Mutating an antibody Fv against the phytocyanin domain of early nodulin-like protein 7

The target was the phytocyanin domain of Arabidopsis thaliana early nodulin-like protein 7.

Target sequence: RDFKVGDEFGWRVPLQNDSAVYSHWASSNRFHIGDSLSFVYDKDSVMEVDKWGFYHCNGSDPITAFDNGNSTFDLDRPGLFYFISGSNQHCTSGQRLIVEVMH

Starting Fv, numbered sequentially along each chain: VH: QVQLVQSGAEVKKPGSSVKVSCKASGGTERDLYISWVRQAPGQGLEYLGWIDILRDRAKYNEKFKGRVTITADKSTSTAYMELSSLRSEDTAVYYCARDSDDDPFPLYFAYWGQGTMVTVSS VL: DVVMTQSPLSLPVTLGQPASISCRSSQSLLNSNGNTYLYWFQQRPGQSPRRLIYKVSNRDSGVPDRFSGSGSGTDFTLKISRVEAEDVGVYYCMQTIQRSPTFGQGTKLEIK

The two are predicted to dock like this:
Amino acid sequence: RDFKVGDEFGWRVPLQNDSAVYSHWASSNRFHIGDSLSFVYDKDSVMEVDKWGFYHCNGSDPITAFDNGNSTFDLDRPGLFYFISGSNQHCTSGQRLIVEVMH
Amino acid sequence: QVQLVQSGAEVKKPGSSVKVSCKASGGTERDLYISWVRQAPGQGLEYLGWIDILRDRAKYNEKFKGRVTITADKSTSTAYMELSSLRSEDTAVYYCARDSDDDPFPLYFAYWGQGTMVTVSS
Amino acid sequence: DVVMTQSPLSLPVTLGQPASISCRSSQSLLNSNGNTYLYWFQQRPGQSPRRLIYKVSNRDSGVPDRFSGSGSGTDFTLKISRVEAEDVGVYYCMQTIQRSPTFGQGTKLEIK
């Protein structure tokens, strides 16, 4: 199954009163091996990073990075996947996502 | 109970290599990062590198580039550290360490292995 | 690399008295996310290191409340309010503001 991250809200800086929008979105879905995530955005980016990069909002050594406005990531193993905006300010404002993929 | 169990002590000659193993157990499999730190006799702690076992990605302390290789066997949750071109100053206890399942950050070194003594003598 | 400097390097203390260990970093350990990535470890004689304190002031599970950490920016302190015999060992500060962590030189605490 393909999931559009954030549904109609898409991938952007969260609203001031809803900084947890992406953690809420993730908790309302269940992800399995073979699913994919689609990030839809304008004038921004998305990076898959390791745990250190996620918690430091640091995209200097990403696993995979896109800035093409519509980016798809395959969920090809179980466990945690970490995503951030490449903008440190966007990431620290809550534009970041953890997805847990089930066995 | 999180446990890190390391391979046994080794005695090596200069110019050879050593490979130390670290088997992780008792934690969740959601994320698994293993770091390597060494301590020469009477000296402080020195970071060597770490591996993200699930993603099979290793990062190294620049000081050791070209001499240290960190690998993993995901099926056994085991990390390996290999140090090549050994010198007498590489004589040290080698530790592996990991974060706790509750830590939001890697490299917090919440759990440590028992240590592996590597002695390099001519 | 972020250089971590501890003082003193040797700390003889009378049982029951307080002890204080200083750690200074060559750059701020405060991240833009509001966290300060400074840690304290204890290594008792013949043992592996043990994490005592994470993120400046948070005690790990099982660490007695006589241990406390404080500080900000580049200056940090580990305090032991009343030293006990079991506190003998070497204490290290460590930073993880960068991908490659670095440790202080260690402070050897001894009972005099």
């Amino acid at each position: 199954r393909d999931f559009k991250v954030g549904d109609e809200f898409g991938w952007r800086v969260p609203l001031q009163n809803d900084s947890a929008v992406y953690s809420h979105w993730a908790s309302s879905n269940r992800f399995h091996i073979g699913d994919s995530l689609s990030f839809v955005y304008d004038k921004d980016s998305v990076m898959e990073v390791d745990k250190w990069g996620f918690y430091h909002c640091n995209g200097s050594d990403p696993i995979t990075a896109f800035d093409n406005g519509n980016s798809t990531f395959d969920l090809d193993r179980p466990g945690l996947f970490y995503f951030i905006s490449g903008s440190n300010q966007h990431c620290t404002s809550g534009q970041r996502l953890i997805v847990e993929v089930m066995h | 109970q999180v446990q890190l169990v390391q391979s046994g002590a080794e005695v090596k000659k200069p110019g050879s290599s050593v490979k130390v193993s670290c088997k992780a157990s008792g934690g969740t499999e959601r994320d698994l990062y293993i770091s390597w730190v060494r301590q020469a006799p009477g000296q402080g702690l020195e970071y060597l590198g770490w591996i993200d076992i699930l993603r099979d990605r290793a990062k190294y302390n620049e000081k050791f580039k070209g001499r240290v290789t960190i690998t993993a066997d995901k099926s056994t949750s085991t990390a390996y550290m290999e140090l090549s071109s050994l010198r007498s100053e590489d004589t040290a206890v080698y530790y592996c360490a990991r974060d706790s399942d509750d830590d939001p950050f890697p490299l917090y070194f919440a759990y440590w292995g028992q240590g592996t003594m590597v002695t390099v003598s001519s | 690399d972020v250089v971590m400097t501890q003082s003193p390097l040797s700390l003889p203390v009378t049982l029951g008295q307080p002890a204080s260990i200083s750690c200074r970093s060559s750059q701020s350990l405060l991240n833009s996310n509001g966290n300060t990535y400074l840690y304290w470890f204890q290594q008792r004689p013949g043992q592996s290191p043990r994490r005592l304190i994470y993120k400046v002031s948070n005690r790990d599970s099982g660490v007695p409340d006589r241990f406390s950490g404080s500080g900000s920016g580049t200056d940090f302190t580990l305090k032991i309010s009343r030293v006990e015999a079991e506190d003998v060992g070497v204490y290290y500060c460590m930073q993880t503001i960068q991908r490659s962590p670095t440790f202080g030189q260690g402070t050897k605490l001894e009972i005099k």

All structures and binding outcomes described here came from calculation, and none was measured.

The first design was H:K59N + H:P106Q (H: and L: mark the antibody's heavy and light chains, and target residues have no prefix). It was predicted to be neutral, so the starting Fv remained the parent. In CDR-H2, H:K59 had formed a salt bridge with D61, and in CDR-H3, H:P106 had rested against K51. Neither amide replacement kept a steady contact. New hydrogen bonds from H:Y33 to D50 and the W52 backbone may have offset the losses.

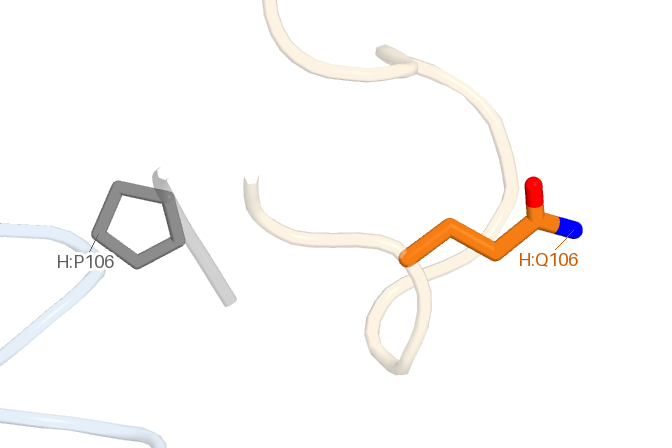
H:P106Q is shown with the old binder laid onto the new pose, the old side chain gray and the new one orange; target residues, blue in other close-ups, are too distant to be drawn. In every panel, a dashed line is a polar contact in that particular model; the text follows the consensus of the predictions, so the two can differ.

L:R99H, in CDR-L3, scored level with the parent and was not kept. Histidine stayed against W52 but replaced the arginine's salt bridge to D50 with a hydrogen bond. A polar partner for D50 may be enough here, although heavy-chain salt bridges also rearranged.

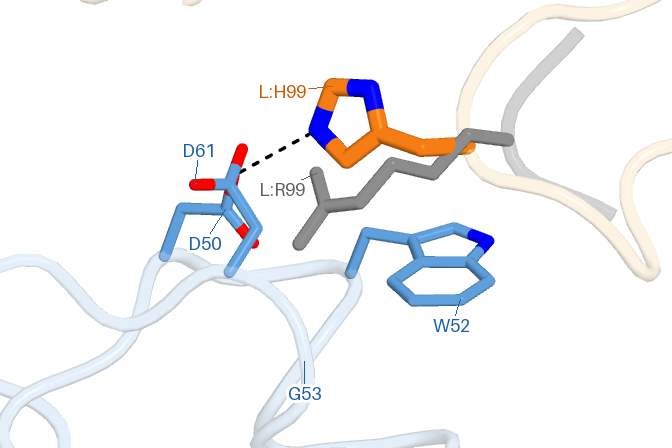
L:R99H is shown with target D50, W52, G53 and D61.

H:D99E, in CDR-H3, was disfavored by the calculation. Glutamate preserved the salt bridge to K51 and also lay against that lysine, while new hydrogen bonds appeared elsewhere. The contacts therefore did not explain the result, though the extra methylene may have been awkward to accommodate. The aspartate stayed.

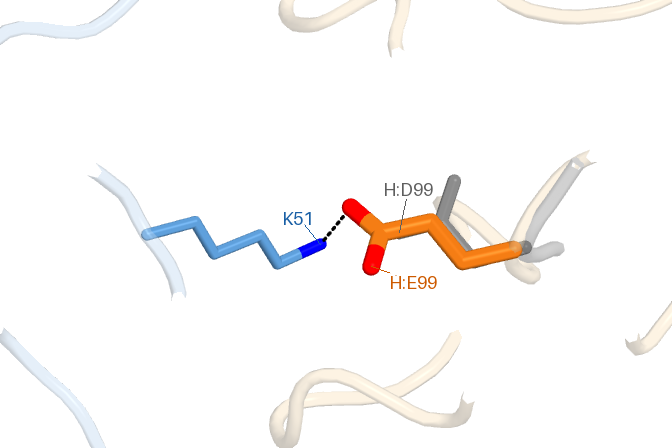
H:D99E is shown with target K51.

With H:T28S + H:L107T, predicted affinity rose, and this design became the parent. Neither position, in CDR-H1 and CDR-H3 respectively, held a steady target contact before or after. The gain at the interface was a hydrogen bond from the L:T96 backbone to W52. An indirect effect on loop shape was plausible, but it could not be assigned to either mutation.

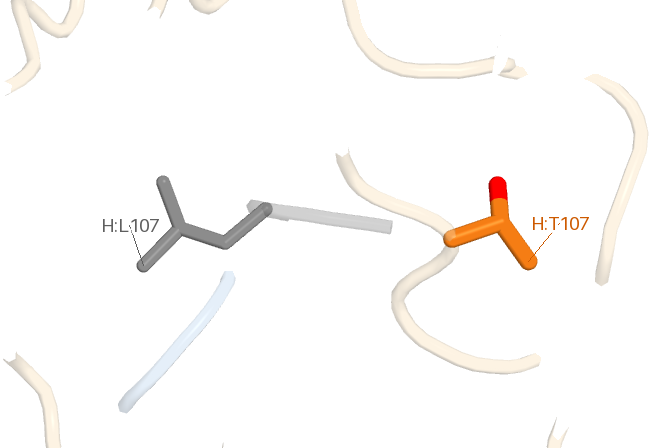
H:L107T is shown with the old binder laid onto the new pose and no target residue near enough to draw.

H:L54Y + H:P106G was predicted to be beneficial and was carried forward. In CDR-H2, tyrosine only grazed R77, as leucine had. H:P106 had leaned on Y55 in this parent, whereas glycine lightly brushed K51, W52 and Y55. Meanwhile H:P104 settled against Y55, H:Y33 met D50, and H:R55 gained a salt bridge to E48 while leaving Y82. Glycine's flexibility may have let CDR-H3 seat differently, though the two mutations were never separated.

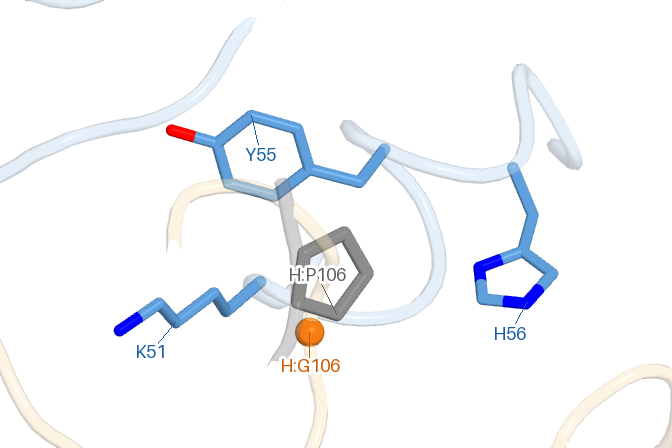
H:P106G is shown with target K51, Y55 and H56.

L:N33Y + L:I97L scored below the parent and was dropped. The CDR-L1 tyrosine retained the asparagine's hydrogen bond to the Y55 backbone and its contact with T92, and also reached C57 and hydrogen-bonded to R96. Position L:97 remained at the fringe of W52 and H56. However, H:D31 lost contact with L80, and H:R55 with E48 and R77. Local gains on the light chain may have come at the expense of the heavy chain's fit.

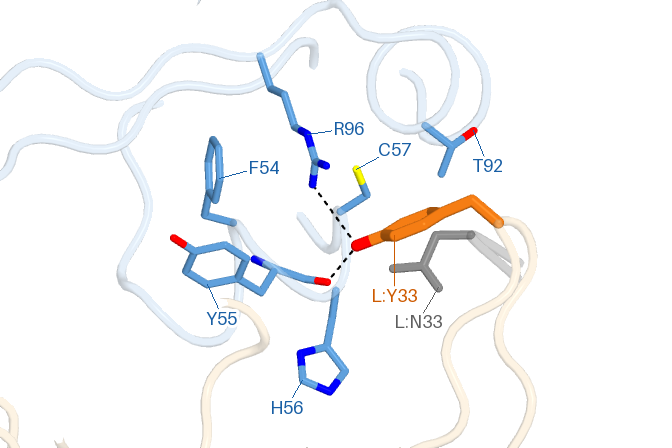
L:N33Y is shown with target F54, Y55, H56, C57, T92 and R96.

H:Y33W + H:W50L was predicted to be strongly deleterious. In CDR-H1, H:Y33 had lain across D50 and K51 and hydrogen-bonded to the K51 backbone, whereas tryptophan kept only the D50 contact. Leucine at H:50, in CDR-H2, lost an already faint touch on D50. Contacts with L80 and R77 also disappeared. Losing the tyrosine's hold on K51 was a likely cause, although the smaller residue at H:50 could have contributed.

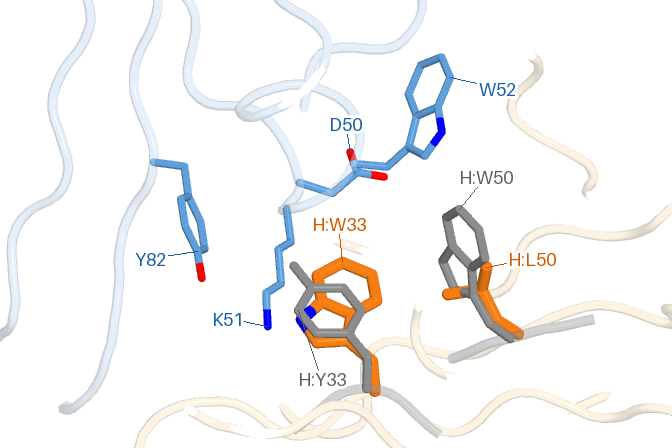
H:Y33W + H:W50L is shown with target D50, K51, W52 and Y82.

For H:Y108M + L:I97Y, predicted affinity fell sharply. H:Y108, in CDR-H3, had nestled against K51 and W52 and made a hydrogen bond to the W52 backbone. Methionine, lacking both ring and hydroxyl, made no lasting contact. Position L:97 still only skimmed W52 and H56, which pointed to the heavy-chain mutation as the likelier cause.

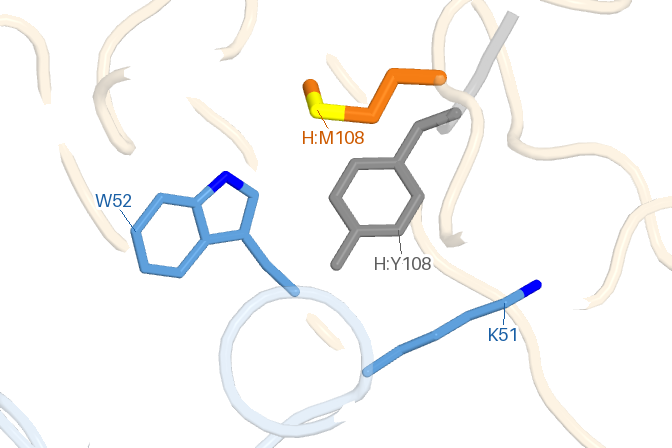
H:Y108M is shown with target K51 and W52.

H:D103L + L:Q98A scored far below the parent. Both sites were peripheral: H:103 exchanged a glancing contact with K51 for one with Y55, and L:98 stayed at the edge of W52. Those small changes did not account for the drop. Further away, contacts with K51 and Y55 were gained, but H:R30 lost its salt bridge to E100, H:D31 left L80 and H:Y33 left D50, suggesting a wider shift in the pose.

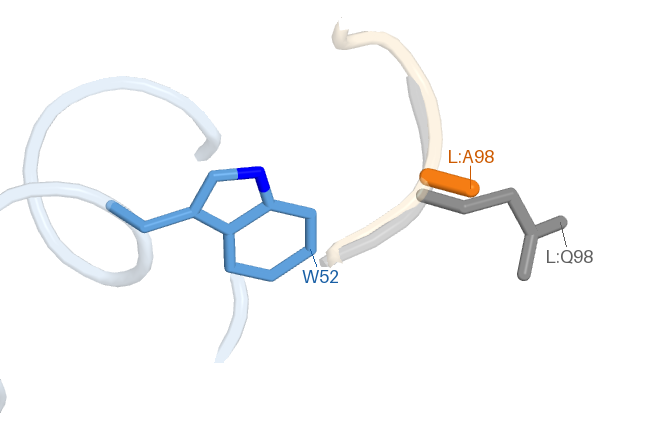
L:Q98A is shown with target W52.

H:P104Y + L:Q98L was slightly favored by the calculation and became the parent. In CDR-H3, H:P104 had both touched Y55 and hydrogen-bonded to it through the backbone, and tyrosine kept only the packing. Leucine at L:98 grazed W52, just as glutamine had. An aromatic ring may suit the surface of Y55, but the contacts offered no clear reason for the small gain.

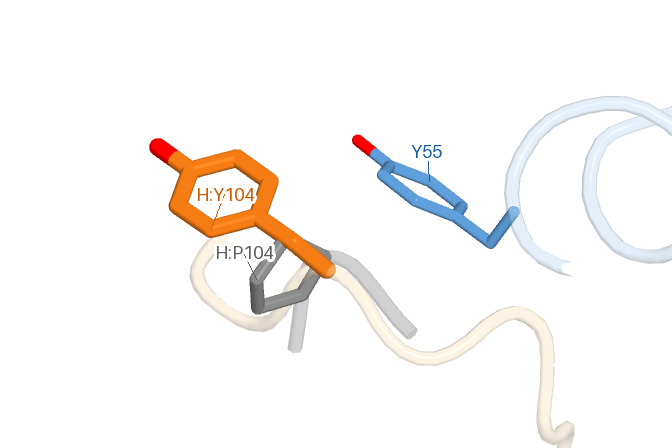
H:P104Y is shown with target Y55.

H:Y104W + L:N33H was predicted to be harmful. Tryptophan still lay against Y55, while histidine at L:33 touched T92 and gave up the hydrogen bond to the Y55 backbone. H:R57 also lost a salt bridge to D50. Both designs with a ring at L:33 had now scored below their parents, with or without that hydrogen bond, so the compact asparagine may simply fit better. Each included a second mutation, however.

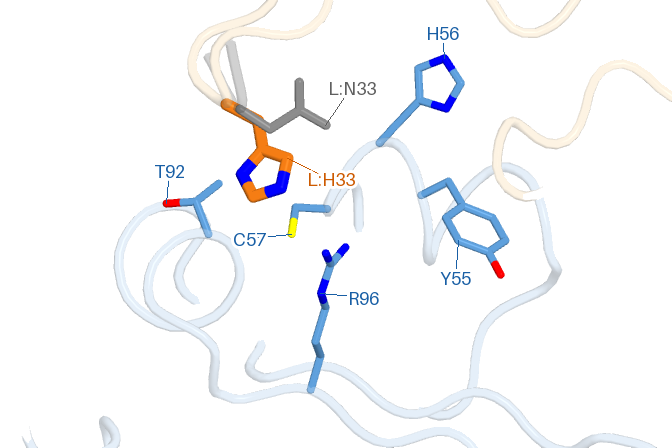
L:N33H is shown with target Y55, H56, C57, T92 and R96.

H:Y108R was strongly disfavored by the calculation. Arginine only brushed W52, forfeiting the tyrosine's contact with K51 and its hydrogen bond to the W52 backbone. A positive charge near K51 may have added a penalty, but neutral methionine had lost these contacts too, so the missing tyrosine was the simpler explanation. This time no second mutation clouded the result.

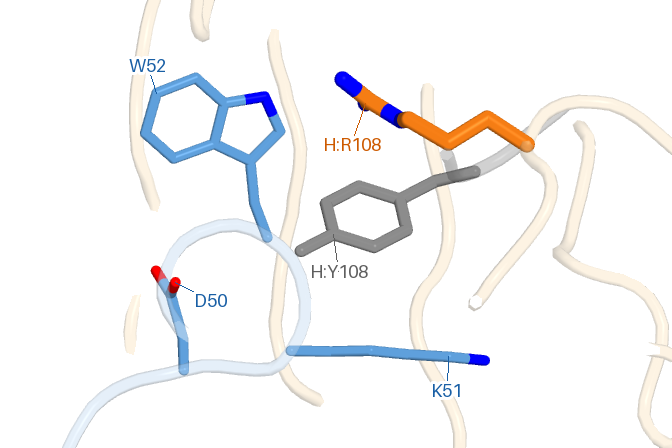
H:Y108R is shown with target D50, K51 and W52.

With H:Y33F + L:L98M, predicted affinity fell steeply. Phenylalanine still covered D50 and K51 but had no hydroxyl to bond with the K51 backbone, and methionine at L:98 remained marginal to W52. The salt bridges from H:R55 to E48 and from H:R57 to D50 also went. Both replacements of H:Y33 had removed the same hydrogen bond, suggesting that it mattered, though neither was tested alone.

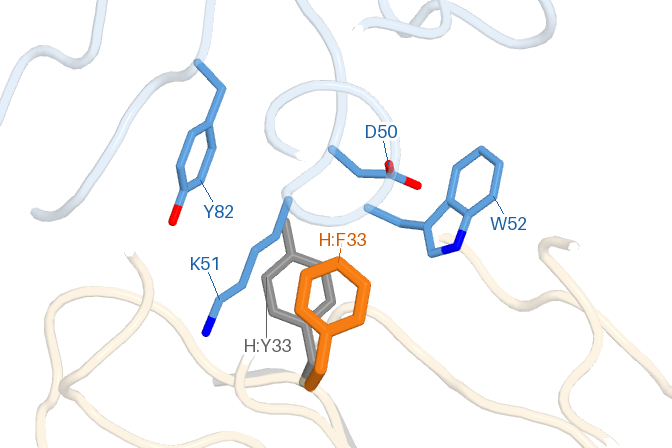
H:Y33F is shown with target D50, K51, W52 and Y82.

H:D31L + L:L98V was predicted to be very harmful, leaving the parent unchanged. In CDR-H1, leucine stayed against L80 and Y82 but could not reproduce the aspartate's hydrogen bond to Y82. Neighboring H:R30 lost both its packing and its backbone pairing with L80. Valine at L:98 gained a backbone hydrogen bond to W52, which was evidently not enough. The aspartate may have helped align CDR-H1 with the target strand.

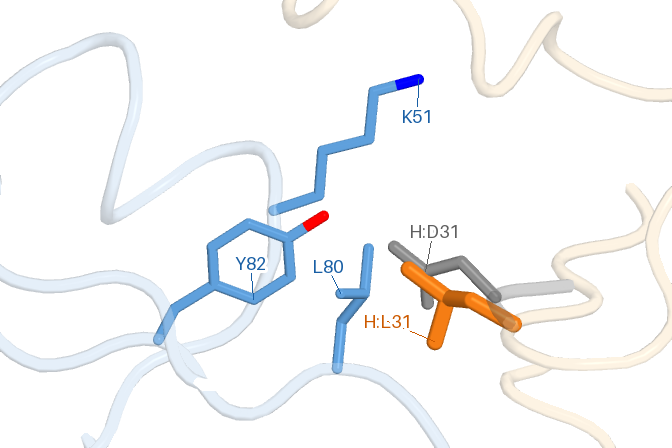
H:D31L is shown with target K51, L80 and Y82.

H:K59R scored slightly above the parent and was kept. Arginine maintained the salt bridge with D61, perhaps with better geometry from its broader guanidinium group. The small effect fitted the earlier neutral result with asparagine, suggesting that this position made only a modest contribution.

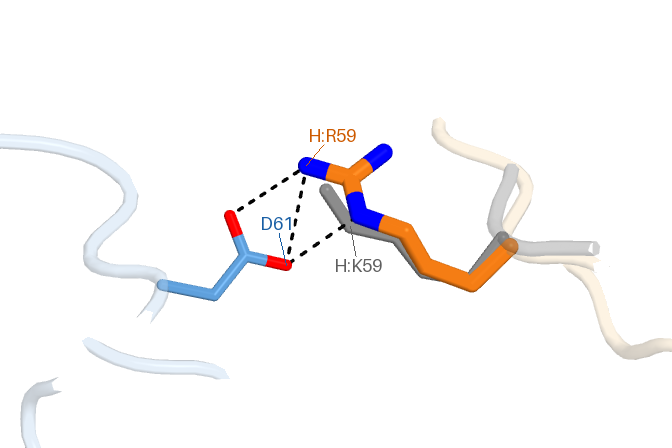
H:K59R is shown with target D61.

That design was the best overall, carrying H:T28S + H:L54Y + H:K59R + H:P104Y + H:P106G + H:L107T + L:Q98L. It scored far above the starting Fv, and its interface was predicted with confidence.

Final sequence: VH: QVQLVQSGAEVKKPGSSVKVSCKASGGSERDLYISWVRQAPGQGLEYLGWIDIYRDRARYNEKFKGRVTITADKSTSTAYMELSSLRSEDTAVYYCARDSDDDYFGTYFAYWGQGTMVTVSS VL: DVVMTQSPLSLPVTLGQPASISCRSSQSLLNSNGNTYLYWFQQRPGQSPRRLIYKVSNRDSGVPDRFSGSGSGTDFTLKISRVEAEDVGVYYCMQTILRSPTFGQGTKLEIK

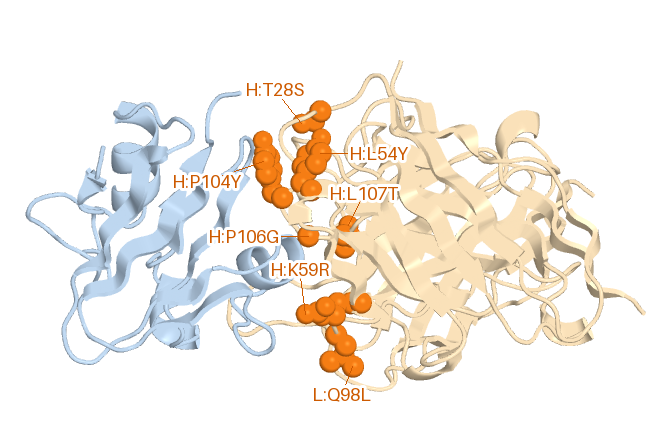
The whole final complex is shown with the target pale blue, the binder pale orange and the side chains that differ from the start as orange spheres.

Taken together, the predictions favored tyrosines at H:33 and H:108, with their rings against K51 and hydrogen bonds to the backbone of the target helix at K51 and W52. At the L80 and Y82 strand, they favored a hydrogen-bonding aspartate at H:31 beside H:R30, which paired with the L80 backbone and formed a salt bridge to E100. The best model also matched charges, with the short H:D99 facing K51, and H:R55, H:R57, H:R59 and L:R99 meeting the acidic group of E48, D50 and D61. Around Y55, it placed H:Y104 and a compact, polar L:N33.

The predicted gains came from a conservative swap at H:59 and from paired mutations that included tyrosine, glycine and threonine at H:104, H:106 and H:107. The calculations argued against replacing H:Y108 or lengthening H:D99 and, on the less certain evidence of paired mutations, against replacing H:Y33, putting leucine at H:31 or H:103, or placing a ring at L:33.